A methionine in a helix of the target lies at the heart of this binding site, surrounded by hydrophobic side chains from the binder. The target is TehB, a putative S-adenosyl-L-methionine-dependent methyltransferase from Gammaproteobacteria, and the binder is a helical miniprotein of 67 residues. All structures and outcomes described here are computed predictions, and none has been tested experimentally.

Target sequence: MSTIPNDYVNYKSTPIFTPENIPKMFLHLHNTRANVYGKICVLQGQLKFYGFKDQRGDIEQEIIIHAGDTAISPPQYWHKVEFLTADTQFQVRFYAQENSQIVRDNLNERTPQA

Starting binder sequence: QEDDPFVNLIENDPDIRADFARFMRKQYRAMGGSKRELRQFASIFVDEFGDKLTSEQFFRYVMRLIQ

Computed backbone of the complex, before any changes:
Amino acid sequence: MSTIPNDYVNYKSTPIFTPENIPKMFLHLHNTRANVYGKICVLQGQLKFYGFKDQRGDIEQEIIIHAGDTAISPPQYWHKVEFLTADTQFQVRFYAQENSQIVRDNLNERTPQA
Amino acid sequence: QEDDPFVNLIENDPDIRADFARFMRKQYRAMGGSKRELRQFASIFVDEFGDKLTSEQFFRYVMRLIQ
């Protein structure tokens, strides 16, 4: 089970996704950016997380994420998700090292200075 | 000519393309037509999809997509 390093911070998050509002592309195999962890936070219902060894590899892991629980997608990890119930809601929270350019760039974009 | 895999995912499936365009238009409207806010929002997908495009390049793609 992957963990997020202690010196990583949440710098960006998706909206809360439901089966009705999620872009279908999230339901296809994809991988996260280098140096970024994705924390998949299930707020309601149940979401299935599939992890793959690589873009062409077999399923390496399958995890059902219950409400109140999370799963970690390490940097560049090939994965996809599947809604298991119609009432499922989840959000992805992105983490990068606190002193990284990723964090600095995203804080500046989110909260422009006067 | 190598295309970006993330843009390829969108462009190679008409249902995904239409769905993503609809999603991004809805967000843009909710932001009052603010390009600055949409640029910031669109960068979420660069992070989630491991894209080789810069946030600016992807924002320009999104603007073309939603016109």

That methionine is target Met25, which the binder's first three helices approach together. Helix 3 also runs across target Pro15, Phe26 and Phe94 and makes polar contacts with Lys12, His30, Arg33 and His79. Each mutant is compared with its parent, the best design so far, beginning with the starting binder.

## Mutant 1: p.Arg29Lys and p.Gln40Ser

Together, p.Arg29Lys and p.Gln40Ser leave predicted binding about the same, and the parent is kept. Binder position 29, in helix 2, makes no consistent contact as either arginine or lysine. In helix 3, Gln40 rests against target Glu109, a contact that the shorter serine gives up. That contact appears to contribute little.

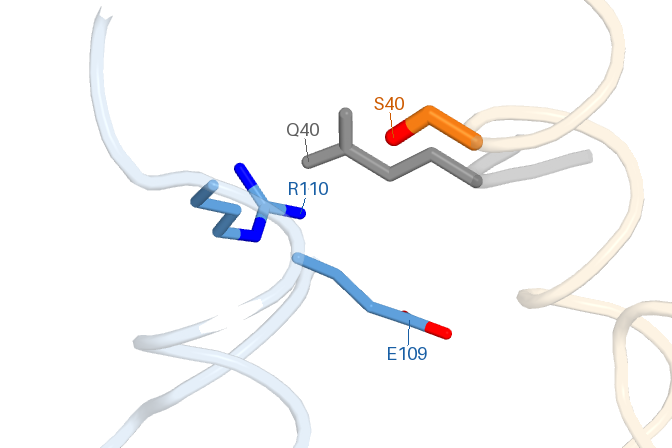
The p.Gln40Ser substitution, with the old side chain in gray, the new one in orange, and target Glu109 and Arg110 in blue. These views use one predicted model apiece and draw its polar contacts as dashes; some don't hold up in repeat predictions, and the text doesn't count them.

## Mutant 2: p.Ile44Gly

The substitution p.Ile44Gly is predicted to impair binding and is not retained. In the parent, Ile44 of helix 3 lies against target Lys12, Thr14 and Phe94, whereas the mutant cannot be placed reliably on the target. Glycine removes the side chain and tends to destabilize helices, and either effect could account for the loss.

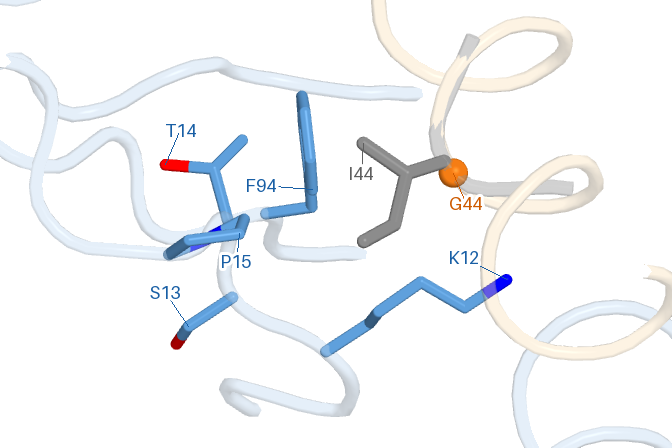
Binder p.Ile44Gly beside target Lys12, Thr14 and Phe94.

## Mutant 3: p.Leu9Met and p.Phe41Met

With p.Leu9Met and p.Phe41Met, predicted binding is stronger, and this mutant becomes the parent. In helix 1, Leu9 sits against target Met25, while its replacement only grazes it. In helix 3, Met41 takes over the phenylalanine's contact with target Pro15. Flexible methionines may settle more comfortably here, but the contacts show no obvious gain, and neither substitution can be credited alone.

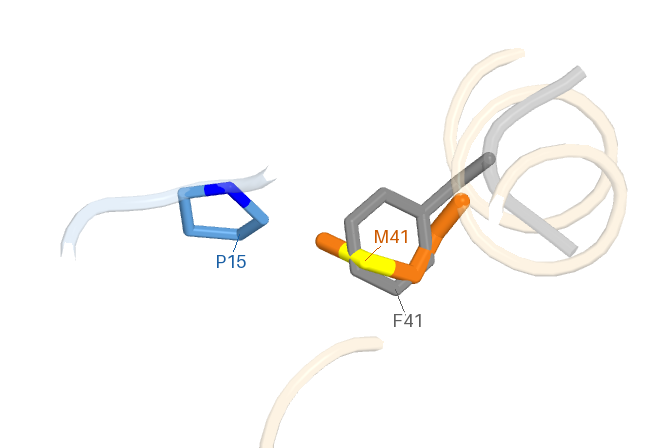
The p.Phe41Met substitution next to target Pro15.

## Mutant 4: p.Phe49Tyr

Predicted binding is much weaker with p.Phe49Tyr, so the parent stands. Binder Phe49, at the end of helix 3, nestles among target Met25, Phe26 and His30. Tyrosine adds only a hydroxyl group, yet no dependable binding arrangement emerges. The site plausibly lacks the room or the hydrogen-bonding partner that this group needs.

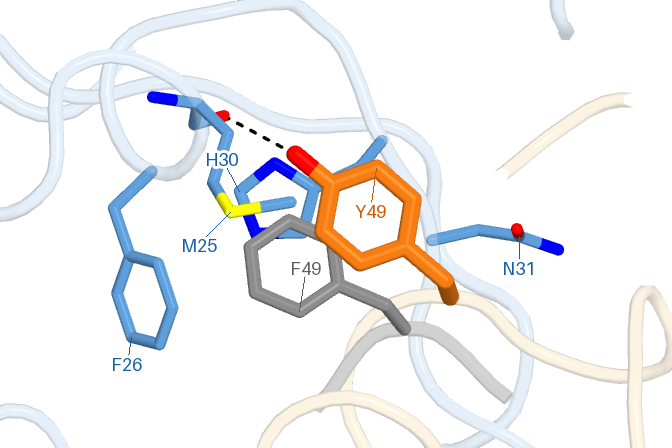
Binder p.Phe49Tyr among target Met25, Phe26, His30 and Asn31.

## Mutant 5: p.Met41Arg

Introducing p.Met41Arg is predicted to impair binding severely, and methionine stays. Both side chains reach target Pro15 from helix 3, so the difference probably lies in their chemistry. The proline ring offers a nonpolar surface, with nothing to compensate a charged group for being partly withdrawn from water.

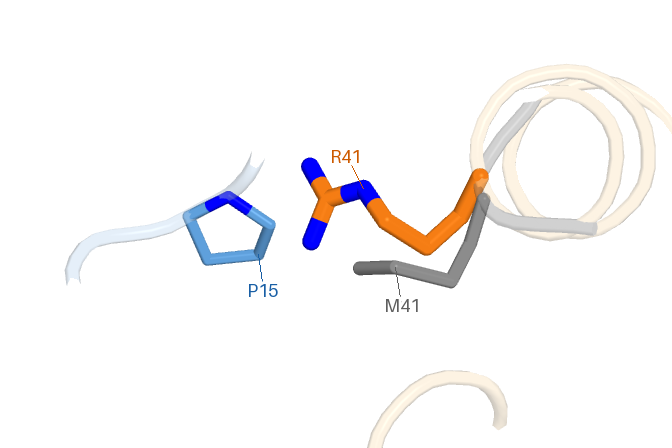
The p.Met41Arg substitution at target Pro15.

## Mutant 6: p.Met41Gln

At the same position, p.Met41Gln gives weaker predicted binding and is set aside. Glutamine is close to methionine in length but scarcely meets target Pro15, and binder Ile16 also loses its contact with target His28. Together with the arginine result, this suggests that position 41 needs a nonpolar side chain, since even an uncharged amide carries a cost.

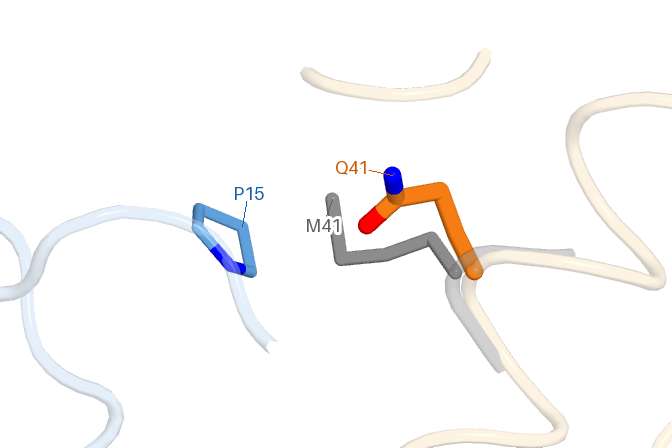
Binder p.Met41Gln shown with target Pro15.

## Mutant 7: p.Asp19Gln

The p.Asp19Gln substitution is predicted to impair binding, leaving the parent in place. Asp19, in helix 2, touches target Lys24 and hydrogen-bonds to its backbone. Glutamine keeps both interactions, adding a hydrogen bond to the backbone of target Ile22 and a contact with Pro23. These gains do not explain the result. Possible costs include losing a negative charge near the lysine and immobilizing a longer side chain.

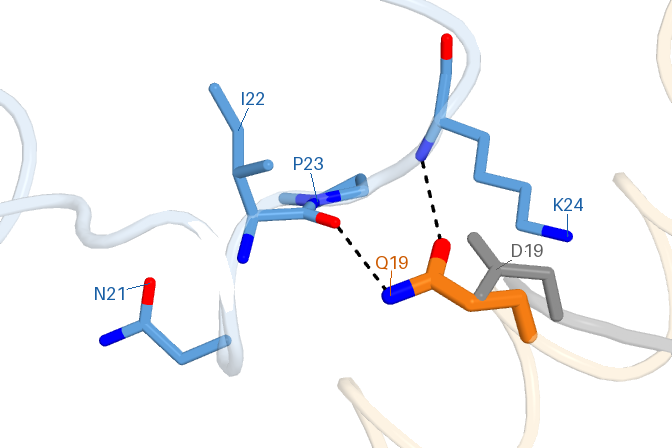
The p.Asp19Gln substitution alongside target Asn21, Ile22, Pro23 and Lys24.

## Mutant 8: p.Glu48Leu and p.Phe49Gln

Combining p.Glu48Leu with p.Phe49Gln makes predicted binding far weaker, and neither is kept. In helix 3, Leu48 preserves the glutamate's contacts with target Phe26 and Phe94 but cannot form its hydrogen bonds to His30 and His79. Gln49 gains a backbone hydrogen bond to target Asn31 while losing the ring's contacts with Met25, Phe26 and His30. A salt bridge also appears between binder Asp51 and target Arg33. The losses seem to dominate, although their separate shares are unknown.

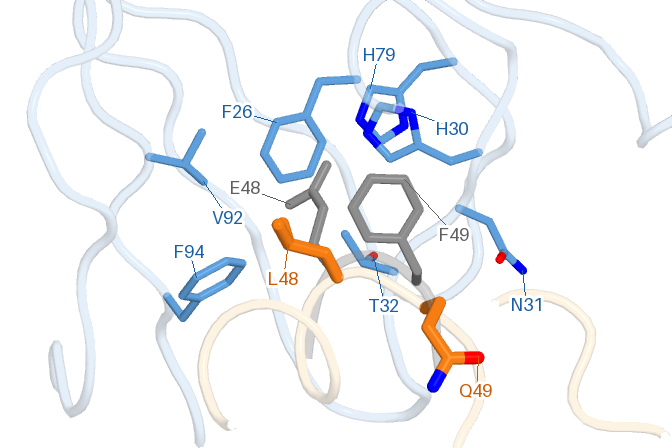
Binder p.Glu48Leu and p.Phe49Gln with target Phe26, His30, Asn31, His79 and Phe94.

## Mutant 9: p.Phe6Ala

The substitution p.Phe6Ala is predicted to improve binding greatly, and it is carried forward in the new parent. Phe6 of helix 1 leans on target Met25, which alanine hardly reaches. Elsewhere, binder Asp51 gains a salt bridge to target Arg33, but that also occurs in mutant 8 and is a doubtful explanation. Removing a bulky ring may instead let the neighboring side chains settle better around Met25.

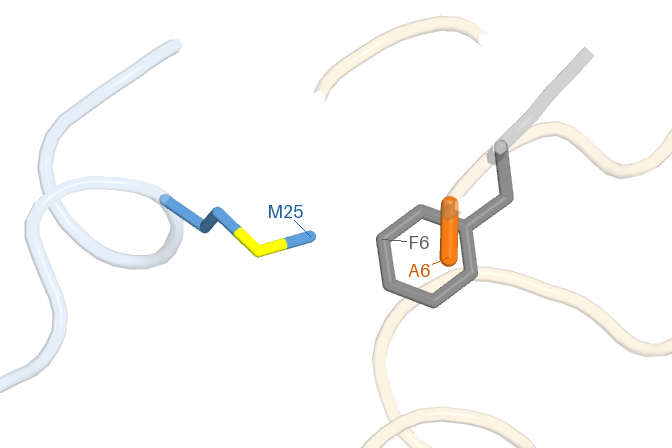
The p.Phe6Ala substitution near target Met25.

## Mutant 10: p.Val46Tyr

With p.Val46Tyr, predicted binding is much weaker, so valine remains. Either residue at this helix 3 position makes only glancing contact with target Arg33, but in the mutant, binder Asp51 loses both its packing and its salt bridge with that arginine. The large ring may disturb the local structure while adding nothing useful to the interface.

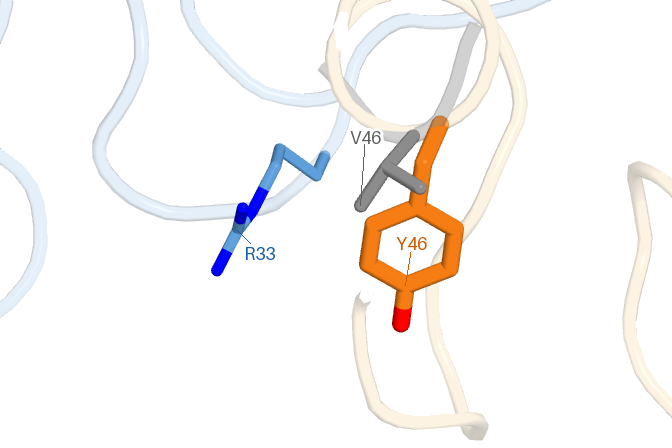
Binder p.Val46Tyr beside target Arg33.

## Mutant 11: p.Phe20Ile

Predicted binding weakens with p.Phe20Ile, and the parent is unchanged. Isoleucine maintains the contact from helix 2 to target Met25 and adds one to Pro23, while binder Asp51 disengages from target Arg33. A flat aromatic ring may suit the methionine better than a branched aliphatic group does, even when the latter touches more of the target.

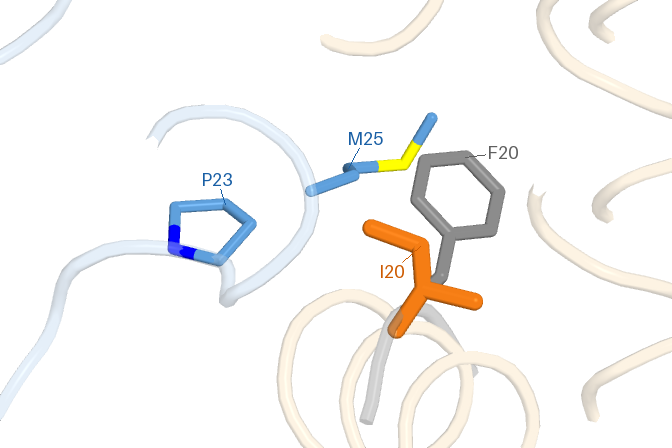
The p.Phe20Ile substitution with target Pro23 and Met25.

## Mutant 12: p.Phe49Val

The p.Phe49Val substitution is predicted to impair binding sharply and is dropped. Valine still meets target Met25, Phe26 and His30, although binder Asp51 loses its packing against target Arg33. The smaller side chain presumably fills the site less completely. Since tyrosine also fares poorly, position 49 seems to depend on the particular size and nonpolar ring of phenylalanine.

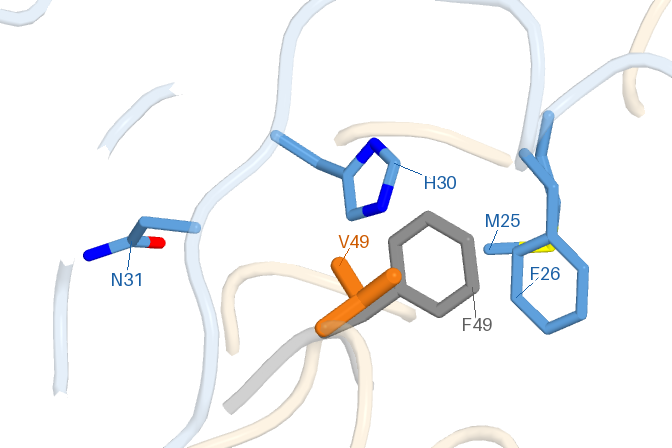
Binder p.Phe49Val among target Met25, Phe26, His30 and Asn31.

## Mutant 13: p.Ser55Thr

Predicted binding is essentially unchanged by p.Ser55Thr, so serine stays. Both residues hydrogen-bond from helix 4 to target Glu109. Threonine, with its extra methyl group, also rests against that glutamate, but the added contact brings no evident benefit.

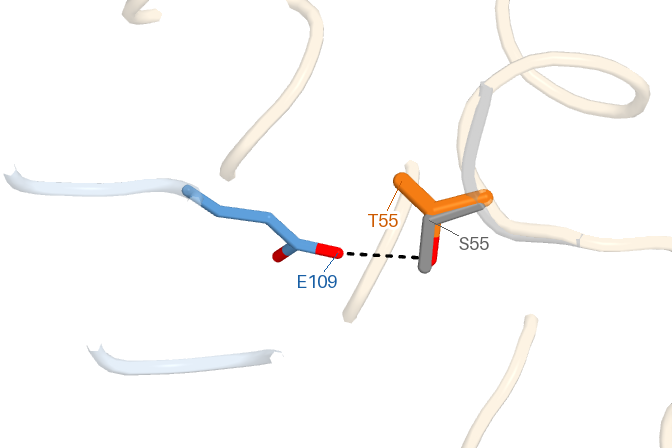
The p.Ser55Thr substitution next to target Glu109.

## Mutant 14: p.Glu48Ser and p.Phe49Gly

Pairing p.Glu48Ser with p.Phe49Gly gives far weaker predicted binding, and the parent is retained. Ser48 still touches target Phe26 but loses Phe94 and the hydrogen bonds to His30 and His79. Gly49 gives up the ring's contacts and merely brushes target Asn31. The salt bridge from binder Asp51 to target Arg33 also disappears. As in mutant 8, the end of helix 3 appears important, but the effect of position 48 cannot be separated from that of 49.

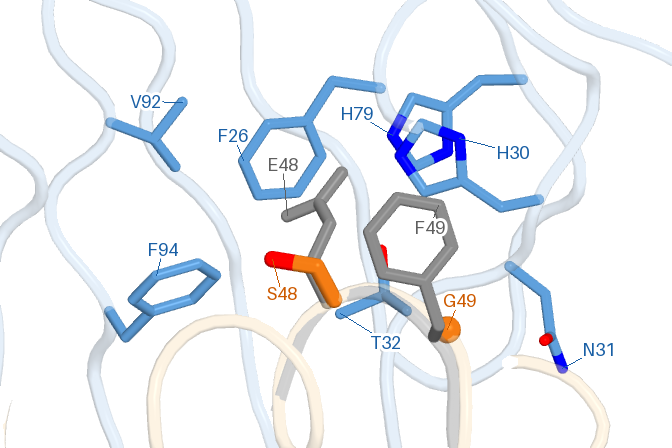
Binder p.Glu48Ser and p.Phe49Gly with target Phe26, His30, Asn31, His79 and Phe94.

## Mutant 15: p.Met31Leu

The substitution p.Met31Leu makes no appreciable difference to predicted binding and is not adopted. Neither side chain at this helix 2 position has a lasting contact with the target, so the exchange of similar hydrophobic residues probably leaves the interface undisturbed.

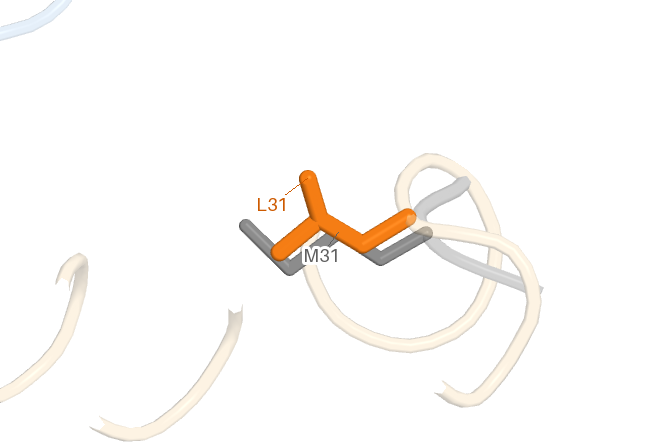
The p.Met31Leu substitution, with no target residue near enough to be drawn.

## Mutant 16: p.Asp51Ser

With p.Asp51Ser, predicted binding is stronger, and the mutant becomes the parent. Asp51, in the loop after helix 3, lies against target Arg33 and forms a salt bridge with it, whereas serine has no persistent target contact. Meanwhile, binder Met9 gains a contact with target His30. An exposed salt bridge is often worth little because water competes for both charges, and giving this one up may allow a better fit elsewhere.

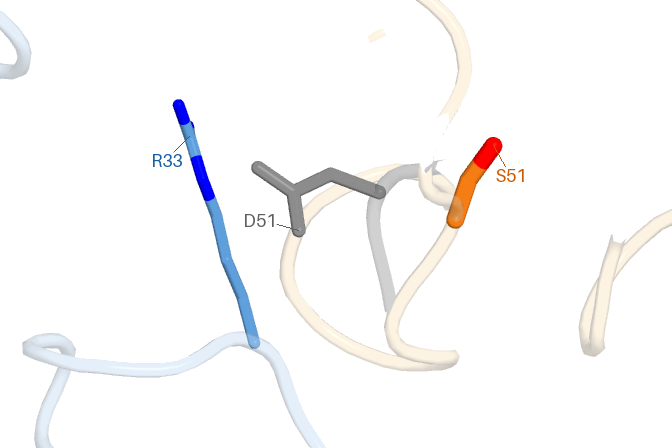
Binder p.Asp51Ser beside target Arg33.

## The resulting design

The best design overall is mutant 16, which carries p.Phe6Ala, p.Leu9Met, p.Phe41Met and p.Asp51Ser. Its predicted binding is much stronger than that of the starting binder, and its interface is modeled with confidence.

Final binder sequence: QEDDPAVNMIENDPDIRADFARFMRKQYRAMGGSKRELRQMASIFVDEFGSKLTSEQFFRYVMRLIQ

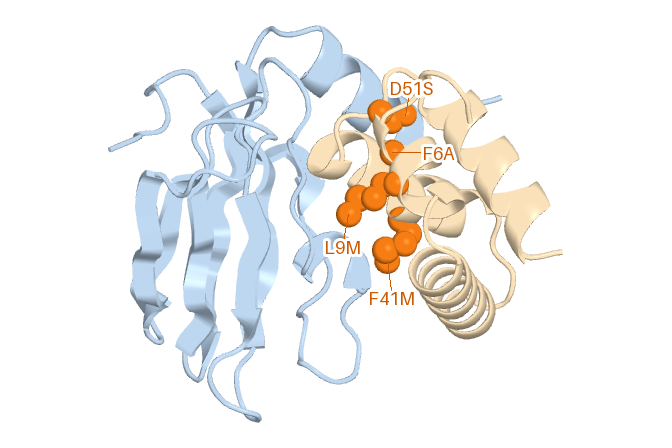
The final complex, with the target in pale blue, the binder in pale orange and the side chains that differ from the start as orange spheres.

## What the target asks of a binder

The predictions favor a well-fitted hydrophobic surface around target Met25 and Phe26. Phenylalanine is preferred at binder positions 20 and 49, supported by Met9 and the unvaried Ile10, Ile16 and Phe45, while position 6 does better with a small alanine. Along helix 3, the preferred residues are a nonpolar methionine at 41, facing target Pro15, and isoleucine at 44, facing Thr14 and Phe94.

Among the polar positions, aspartate is favored over glutamine at 19, beside target Lys24. Binder Glu48 hydrogen-bonds to target His30 and His79, Ser43 to target Lys12, and Asp47 pairs with target Lys12 and Arg33. These are sensible to preserve, although no mutant isolates their contributions. Position 51 does better as serine than as aspartate, and positions 29, 31, 40 and 55 tolerate the substitutions tried.

The predictions argue against polar or charged side chains at 41, glycine at 44, a bulky ring at 46, and even a modest departure from phenylalanine at 49. On this target, they reward a side chain's fit and chemistry more consistently than its added contacts.